Interviewer: The target is a VRR-NUC domain-containing protein, with this sequence: MREKFIEKKLVSAVKKQGGLCPKFATPGFDGMPDRIILMPKGRIAFAELKAKGKKPRPLQLSRHRLLRNLGFKVYVIDDAMQIGGVLDDI

The starting antibody Fv, numbered sequentially along its heavy chain (HC) and light chain (LC), is: VH: QVQLVQSGAEVKKPGSSVKVSCKASGGTFSDIVISWVRQAPGQGLEYLGWIRISNGATKYNEKFKGRVTITADKSTSTAYMELSSLRSEDTAVYYCARGYVSKGKLWSGRYWGQGTMVTVSS VL: DVVMTQSPLSLPVTLGQPASISCRSSQSLLDSDGQNWLYWFQQRPGQSPRRLIYKGYYRSSGVPDRFSGSGSGTDFTLKISRVEAEDVGVYYCMQGFESLATFGQGTKLEIK

Predicted starting complex, target first:
Amino acid sequence: MREKFIEKKLVSAVKKQGGLCPKFATPGFDGMPDRIILMPKGRIAFAELKAKGKKPRPLQLSRHRLLRNLGFKVYVIDDAMQIGGVLDDI
Amino acid sequence: QVQLVQSGAEVKKPGSSVKVSCKASGGTFSDIVISWVRQAPGQGLEYLGWIRISNGATKYNEKFKGRVTITADKSTSTAYMELSSLRSEDTAVYYCARGYVSKGKLWSGRYWGQGTMVTVSS
Amino acid sequence: DVVMTQSPLSLPVTLGQPASISCRSSQSLLDSDGQNWLYWFQQRPGQSPRRLIYKGYYRSSGVPDRFSGSGSGTDFTLKISRVEAEDVGVYYCMQGFESLATFGQGTKLEIK
């Protein structure tokens, strides 16, 4: 299962629920998650997208811990079957 | 939005079987799993197993040694839990819960059914 | 089988005071993505379980911020910063690291 397939599924599912899922670009601050999920009523989370079976790099894991310590939700998604659970949680 | 509605209370004799239903509605995804959890009076929560609605894949708690059978009707988004060879210690409230399973990990617990009381007595 | 062990099993607390519940697993619940597959549930008398915390420390939608989860790997804690009367009930930890989940024994919280 390729990363682009999972990404398309996530973006479509977020849009169907009335949200936005733009790419999250952070020049000069490497390792941040690939996308931000913006849902109605001010709900927000970050998404790290990976091809099936691929893992976050050590820098990405460090960024995820930083974001979680600040109180943000961060999800690693490498399977389209995870998307329902992620959106249910946000 | 998401609702899980279970069938009504049942009174059964030892040695018989019971089949509890759980209808899931209001979600947008077809790849959900329905978990079954029970709770004997005054006791803790005990996990029975799960079924993926879309393809019928299941996983069971070995404690029940084949006495539990979990099935689904994809067209109605309904899961069923059947427990056979009933004993008095099977008296419990039976809950369903909605979740997801990926890579052997369970996303669960946000949405629960109302519970179904099953009483096993002579 | 992943064994979940809670302590204490009975927790009388004075209204307005903090409460802390410990949960220990027989194996690590931390995956290679840095996530802990640990959930906390509250069950009020006569009700279905309600999820409070998922993945060790995320609060579910609608859960008051006085509830927080912490810990990683094998040792986890649920904290209530100021206990209110509505917090009476039984609290369970649950692992989802193996998809056949297991629960802790439960911790009964009472106002003394």
């Amino acid at each position: 299962m390729r990363e682009k397939f999972i990404e398309k599924k996530l973006v479509s599912a977020v849009k169907k629920q009335g949200g936005l899922c733009p790419k999250f670009a952070t020049p000069g601050f490497d390792g941040m998650p690939d996308r931000i999920i913006l849902m109605p009523k001010g709900r927000i989370a970050f998404a790290e997208l990976k091809a099936k079976g691929k893992k976050p790099r050590p820098l990405q894991l460090s960024r995820h811990r930083l974001l979680r310590n600040l109180g943000f939700k961060v999800y690693v998604i490498d399977d389209a079957m995870q998307i329902g659970g992620v959106l249910d949680d946000i | 939005q998401v609702q899980l509605v279970q069938s009504g209370a049942e009174v059964k004799k030892p040695g018989s079987s019971v089949k509890v239903s759980c209808k899931a509605s209001g979600g947008t995804f077809s790849d959900i799993v329905i978990s079954w959890v029970r709770q004997a009076p005054g006791q803790g929560l005990e996990y029975l197993g799960w079924i993926r609605i879309s393809n019928g894949a299941t996983k069971y708690n070995e404690k029940f040694k084949g006495r539990v059978t979990i099935t689904a009707d994809k067209s109605t988004s309904t899961a069923y839990m059947e427990l056979s060879s009933l004993r008095s210690e099977d008296t419990a409230v039976y809950y369903c819960a909605r979740g997801y399973v990926s890579k052997g990990k369970l996303w669960s617990g946000r949405y629960w059914g109302q519970g179904t009381m099953v009483t096993v007595s002579s | 089988d992943v064994v979940m062990t809670q302590s204490p099993l009975s927790l009388p607390v004075t209204l307005g005071q903090p409460a802390s519940i410990s949960c220990r697993s027989s194996q690590s619940l931390l995956d290679s993505d840095g996530q802990n597959w640990l959930y906390w549930f509250q069950q009020r008398p006569g009700q279905s379980p309600r999820r409070l915390i998922y993945k060790g420390y995320y609060r579910s939608s609608g859960v008051p911020d006085r509830f927080s989860g912490s810990g990683s790997g094998t040792d986890f804690t649920l904290k209530i910063s100021r206990v209110e009367a509505e917090d009476v009930g039984v609290y369970y930890c649950m692992q989802g690291f193996e998809s056949l989940a297991t629960f802790g024994q439960g911790t009964k919280l009472e106002i003394k």

Designer: Every structure, and every verdict on whether binding rises, falls or holds, is computed rather than measured.

Interviewer: What does HC T28Q, in CDR-H1, do?

Designer: It is predicted to be harmless, with no gain. The threonine only grazes target Gln17, while the longer glutamine rests against target Lys16. Next door, HC Phe29 loses its contact with target Leu87. The starting design remains the current lead.

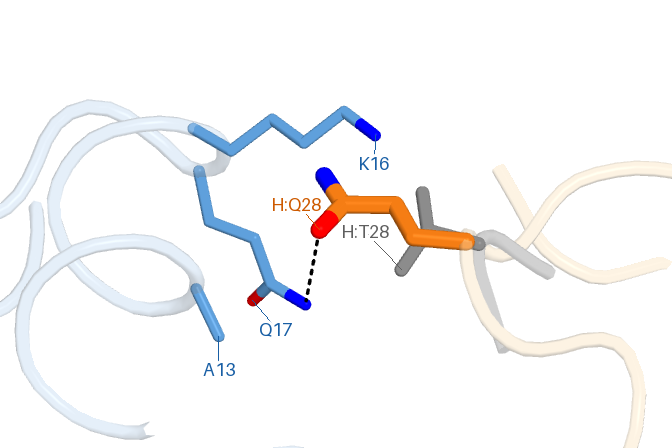
HC T28Q is shown with the old side chain in gray, the new one in orange, and target Ala13, Lys16 and Gln17 in blue. Only one of the repeated predictions is pictured each time, with dashes for its possible hydrogen bonds; the text follows the consensus of the predictions, so the two can differ.

Interviewer: How about LC S32M in CDR-L1 together with LC Y54W in the framework?

Designer: Predicted affinity decreases, so neither is kept. LC Ser32 hydrogen-bonds to target Lys55, and LC Tyr54 lies against target Tyr75 and Asp89, hydrogen-bonding to the former and to the backbone of the latter. The variant cannot be placed reliably on the target. Both changes remove a hydroxyl and add bulk, so either could be responsible.

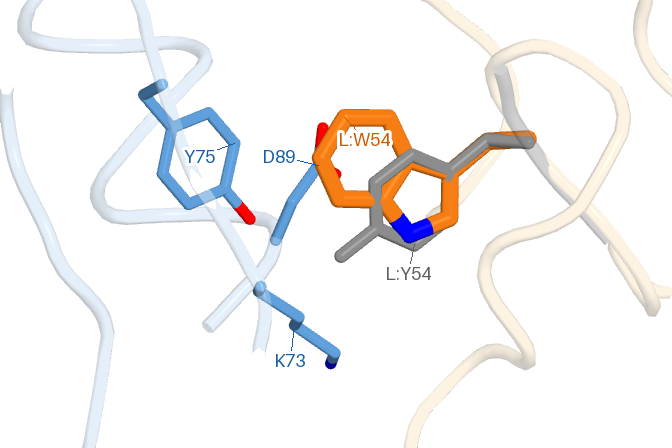
LC Y54W is shown with target Lys73, Tyr75 and Asp89.

Interviewer: And LC S32D alone?

Designer: Predicted affinity holds steady, and the current lead stays. Aspartate still touches target Lys55, but it loses the serine's hydrogen bond and forms no salt bridge, despite the opposite charges. Elsewhere, HC Ser102 gains contact with target Gln82.

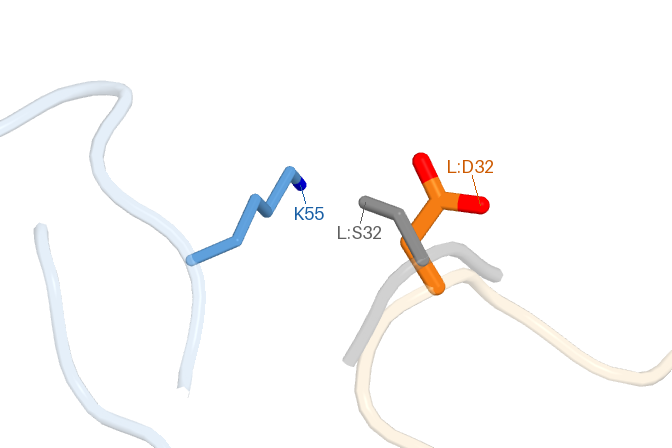
LC S32D is shown with target Lys55.

Interviewer: What happens with HC F29V in CDR-H1?

Designer: This is predicted to be harmless, though it is not carried forward. The phenylalanine ring sits against target Ala13, Gly84 and Leu87, all in helices, whereas the smaller valine makes no lasting contact. Light-chain packing against target Pro56 and Tyr75 also slips. The ring looks well placed, but apparently contributes little.

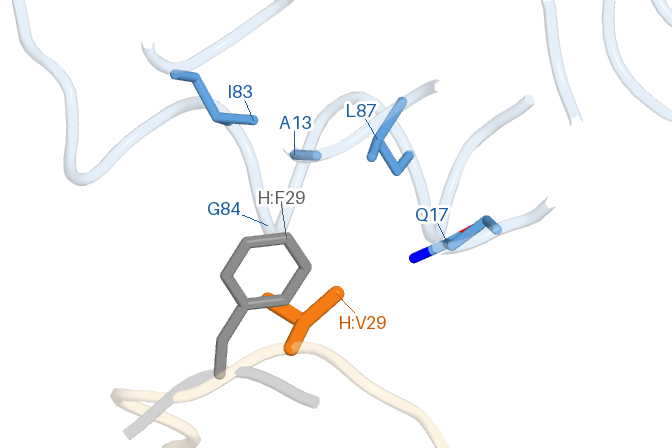
HC F29V is shown with target Ala13, Gln17, Ile83, Gly84 and Leu87.

Interviewer: What about LC R59K in CDR-L2?

Designer: It is expected neither to help nor to hurt. Both side chains are positive and only brush target Lys73, so the interface hardly changes. The arginine stays.

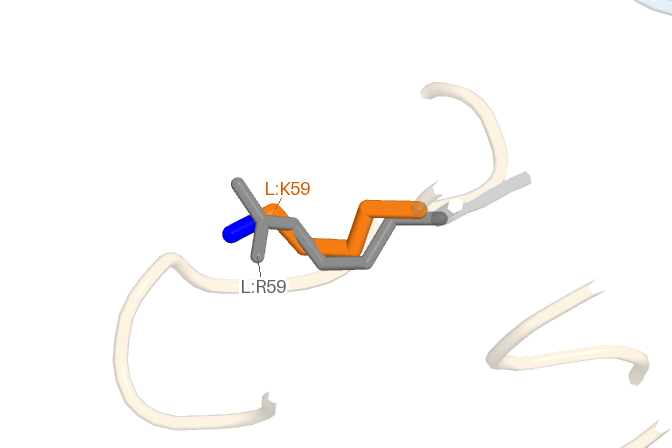
LC R59K is shown, with no target residue near enough to draw.

Interviewer: And its neighbor, LC Y58K?

Designer: That change is predicted to be harmful and is dropped. LC Tyr58 lies against target Arg68 and Lys73, with hydrogen bonds to Arg68 and the backbone of target Val74. The variant has no dependable pose. Lysine probably fits poorly because it removes the ring and brings a positive charge to an already positive patch.

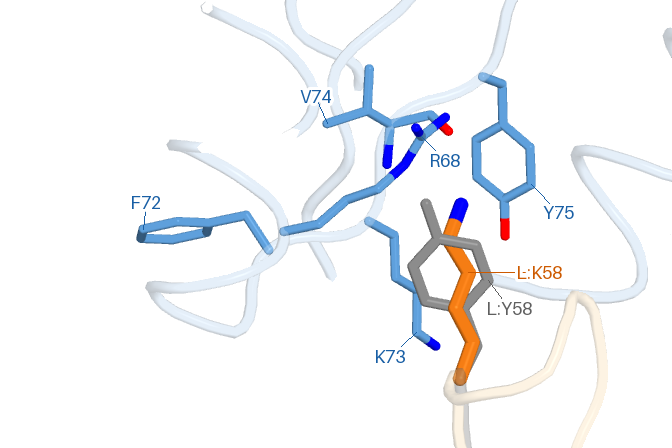
LC Y58K is shown laid onto the earlier design's pose, with target Arg68, Phe72, Lys73, Val74 and Tyr75.

Interviewer: How does HC Y100P, in CDR-H3, fare?

Designer: Predicted affinity decreases sharply, so the tyrosine stays. Its ring covers target Gly84 and Gly85, and it hydrogen-bonds to target Asp88. Glycines leave a helix surface open for a flat ring to lie on. Where the variant would sit is uncertain, but proline cannot offer the same cover and may also distort the loop.

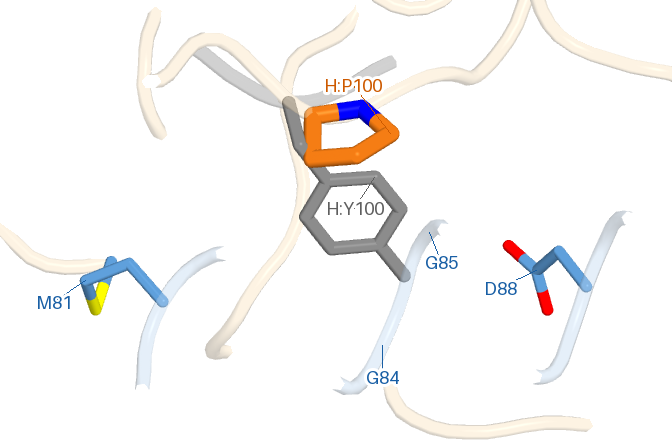
HC Y100P is shown with target Met81, Gly84, Gly85 and Asp88.

Interviewer: Back in CDR-H1, what does HC T28N do?

Designer: It leaves predicted affinity about the same and is not kept. Asparagine turns the threonine's glancing contact with target Gln17 into a hydrogen bond. A bond at the rim may earn little because water can satisfy the same groups.

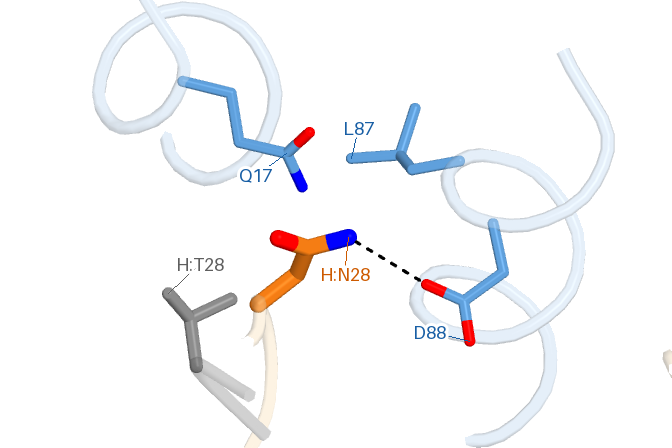
HC T28N is shown with target Gln17, Leu87 and Asp88.

Interviewer: What about HC S102R in CDR-H3?

Designer: It is expected to hurt badly, and the current lead stands. The serine hydrogen-bonds to Asp79 in a target loop. Arginine might seem a natural partner for that acid, yet the variant has no trustworthy placement. The site may simply have too little room for so long a side chain.

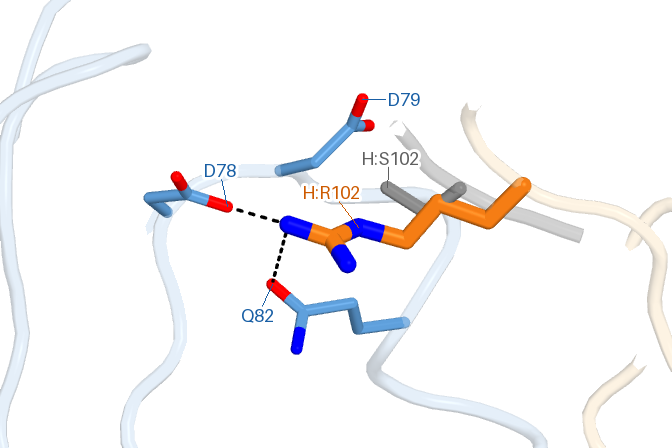
HC S102R is shown with target Asp78, Asp79 and Gln82.

Interviewer: What comes of pairing HC R110K in CDR-H3 with LC G34E in CDR-L1?

Designer: Predicted affinity increases greatly, and this variant becomes the current lead. HC Lys110 keeps the arginine's hydrogen bond to the backbone of target Asp88 and also packs against that residue. LC Gly34 had a backbone hydrogen bond to target Arg68. Glutamate instead reaches along that helix, resting on target Leu61 and forming a salt bridge with target Arg65. Both changes add packing, but they arrive together, so the credit cannot be divided.

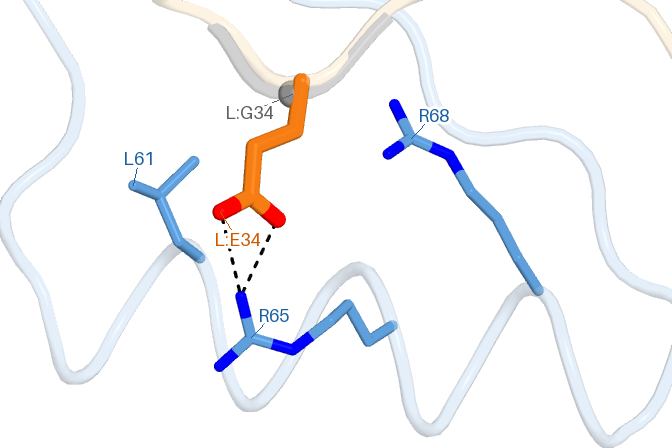
LC G34E is shown with target Leu61, Arg65 and Arg68.

Interviewer: On that background, how about HC W107Y in CDR-H3 with LC Q35M in CDR-L1?

Designer: Together they are predicted to be harmless, but they do not replace the current lead. HC Trp107 touches target Tyr75, Gly85 and Val86. Tyrosine keeps the last two and hydrogen-bonds to target Gln82. LC Met35 settles against target Tyr75, which the glutamine only skimmed.

Nearby, HC Ser102 gains contact with target Met81, and LC Lys55 forms a salt bridge with target Asp89. Hydrogen bonds from HC Tyr100 to target Asp88 and from LC Tyr54 to target Tyr75 disappear, as does the contact of LC Asp33 with target Pro56.

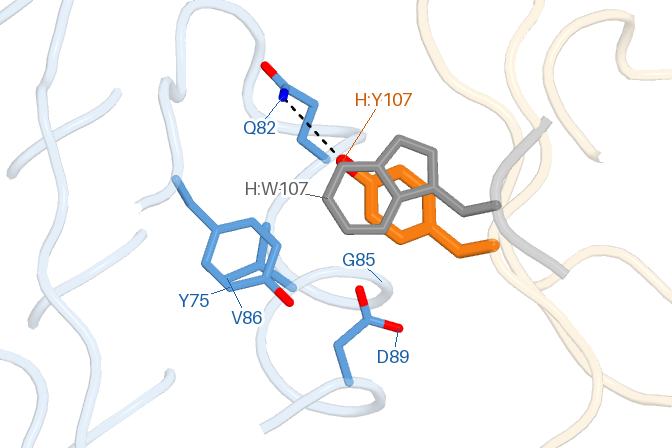
HC W107Y is shown with target Tyr75, Gln82, Gly85, Val86 and Asp89.

Interviewer: What does HC Y100D do?

Designer: It is predicted to be very harmful and is discarded. Aspartate gives up the tyrosine's hold on target Gly84, Gly85 and Asp88, and merely grazes target Met81 and Gln82. HC Ser102 loses its bond to target Asp79 and HC Lys110 its packing on target Asp88, though HC Trp107 gains contact with target Asp89. As with proline, losing the aromatic ring is the likely cost, perhaps compounded here by a negative charge near an acidic surface.

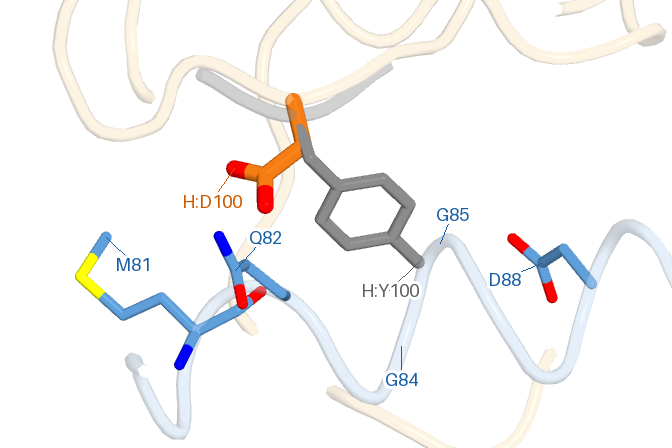
HC Y100D is shown with target Met81, Gln82, Gly84, Gly85 and Asp88.

Interviewer: And HC W107Y by itself?

Designer: Alone it is expected to hurt, so tryptophan stays. Tyrosine again trades contact with target Tyr75 for a bond to target Gln82. Contacts with target Met81 and Lys73 appear elsewhere, but CDR-H3 loses hydrogen bonds to target Asp79 and Asp88, along with some packing on Asp88. Since the paired variant breaks even, LC Q35M seems to compensate, possibly by covering target Tyr75.

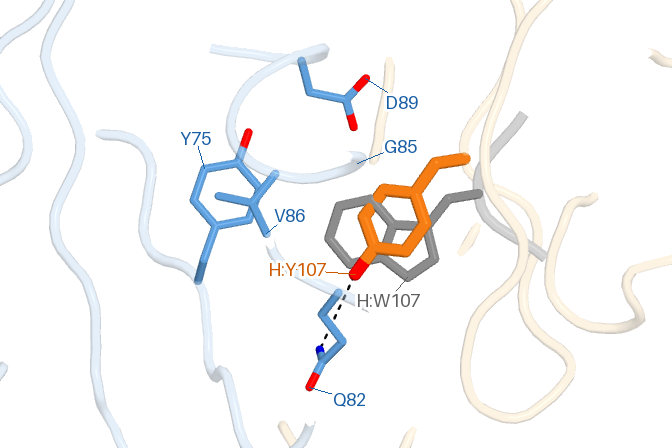
HC W107Y is shown with target Tyr75, Gln82, Gly85, Val86 and Asp89.

Interviewer: How does LC E34Q compare with the current lead?

Designer: Predicted affinity is essentially unchanged, and glutamate is retained. Glutamine still rests on target Leu61 but lacks the salt bridge to target Arg65. The charge therefore looks dispensable, and any benefit from this position more likely comes from packing.

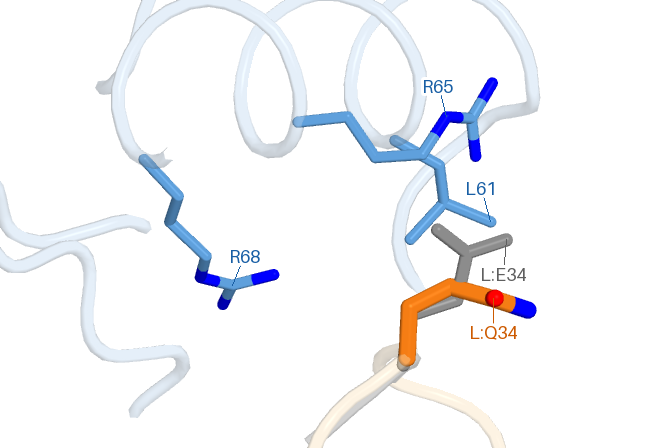
LC E34Q is shown with target Leu61, Arg65 and Arg68.

Interviewer: What about LC S32N?

Designer: It is predicted to be helpful, and the variant becomes the current lead. On this background the serine simply lies against target Lys55, and asparagine does the same, so the contacts do not explain the gain.

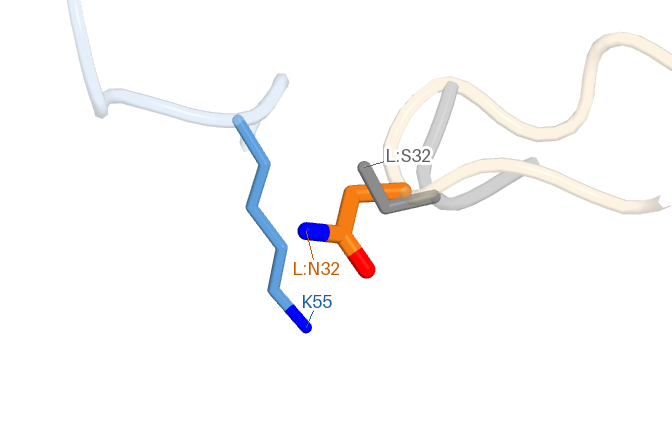
LC S32N is shown with target Lys55.

Interviewer: And LC D33N, beside it in CDR-L1?

Designer: Predicted affinity increases, so this change joins the current lead. The aspartate packs against target Pro56 and Val76 but sits close to the like charge of target Asp78. Asparagine keeps that packing and hydrogen-bonds to Asp78, while HC Ser102 gains a bond to target Gln82. The likely explanation is that a neutral amide of similar shape turns a repulsion into an attraction.

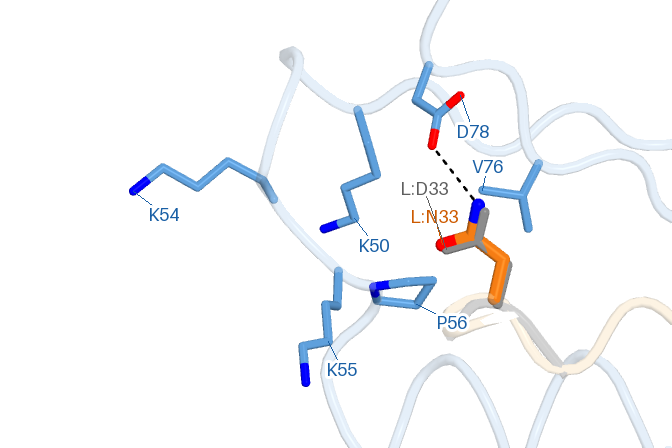
LC D33N is shown with target Lys50, Lys54, Lys55, Pro56, Val76 and Asp78.

Interviewer: What happens with HC F29S in CDR-H1 plus HC R98Y in CDR-H3?

Designer: The pair is predicted to be harmless, with no advantage, and is not kept. Serine abandons the phenylalanine's contacts with target Ala13, Ile83, Gly84 and Leu87. Tyrosine scarcely reaches target Asp88, where the arginine formed a salt bridge. The result agrees with HC F29V, though the contacts do not reveal why so much can be lost at no apparent cost.

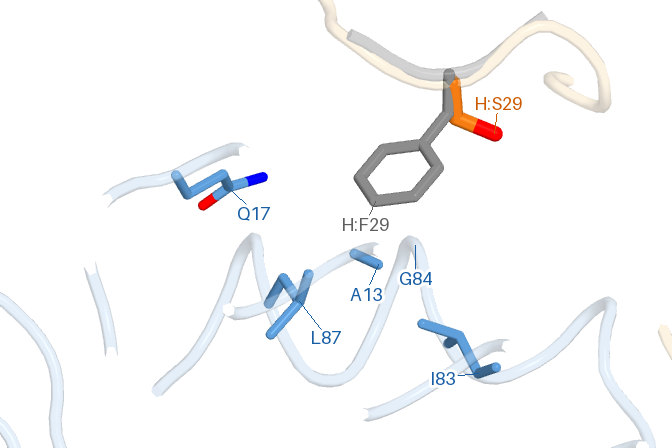
HC F29S is shown with target Ala13, Gln17, Ile83, Gly84 and Leu87.

Interviewer: Which variant ranks highest overall?

Designer: The one carrying HC R110K with LC S32N, D33N and G34E. Its predicted binding is far better than that of the start, and its interface is modelled with confidence. Its sequence is: VH: QVQLVQSGAEVKKPGSSVKVSCKASGGTFSDIVISWVRQAPGQGLEYLGWIRISNGATKYNEKFKGRVTITADKSTSTAYMELSSLRSEDTAVYYCARGYVSKGKLWSGKYWGQGTMVTVSS VL: DVVMTQSPLSLPVTLGQPASISCRSSQSLLDNNEQNWLYWFQQRPGQSPRRLIYKGYYRSSGVPDRFSGSGSGTDFTLKISRVEAEDVGVYYCMQGFESLATFGQGTKLEIK

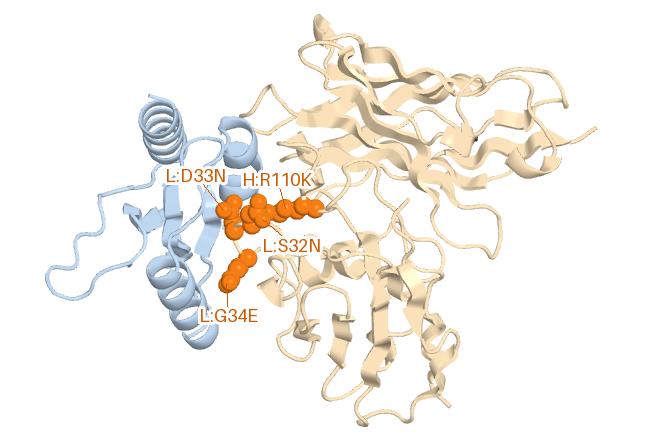
The whole final complex is shown with the target in pale blue, the binder in pale orange, and side chains that differ from the start as orange spheres.

Interviewer: So what does this target want from a binder?

Designer: The predictions favor large aromatic side chains against the target helix that runs from Met81 to Asp89. HC Tyr100 covers its glycines, and HC Trp107 spans from that helix to target Tyr75. A small polar residue suits HC position 102, beside target Asp79. Positive residues meet the surrounding acids: HC Lys103 at target Asp78, HC Lys110 at target Asp88 and LC Arg51 at target Asp89, although none is tested alone.

On the light chain, they favor Tyr58 against target Arg68 and Lys73, and possibly Tyr54, which is changed only in a pair. Neutral asparagines are preferred at LC positions 32 and 33, and either glutamate or glutamine serves at LC position 34, against target Leu61.

The changes to avoid are proline or aspartate at HC position 100, arginine at HC position 102, an uncompensated smaller ring at HC position 107, and like charges facing each other, as with LC Lys58 or LC Asp33. HC positions 28 and 29 and LC position 59 tolerate the changes tried, as does HC position 98 within a pair, so a visible contact does not always carry predicted affinity.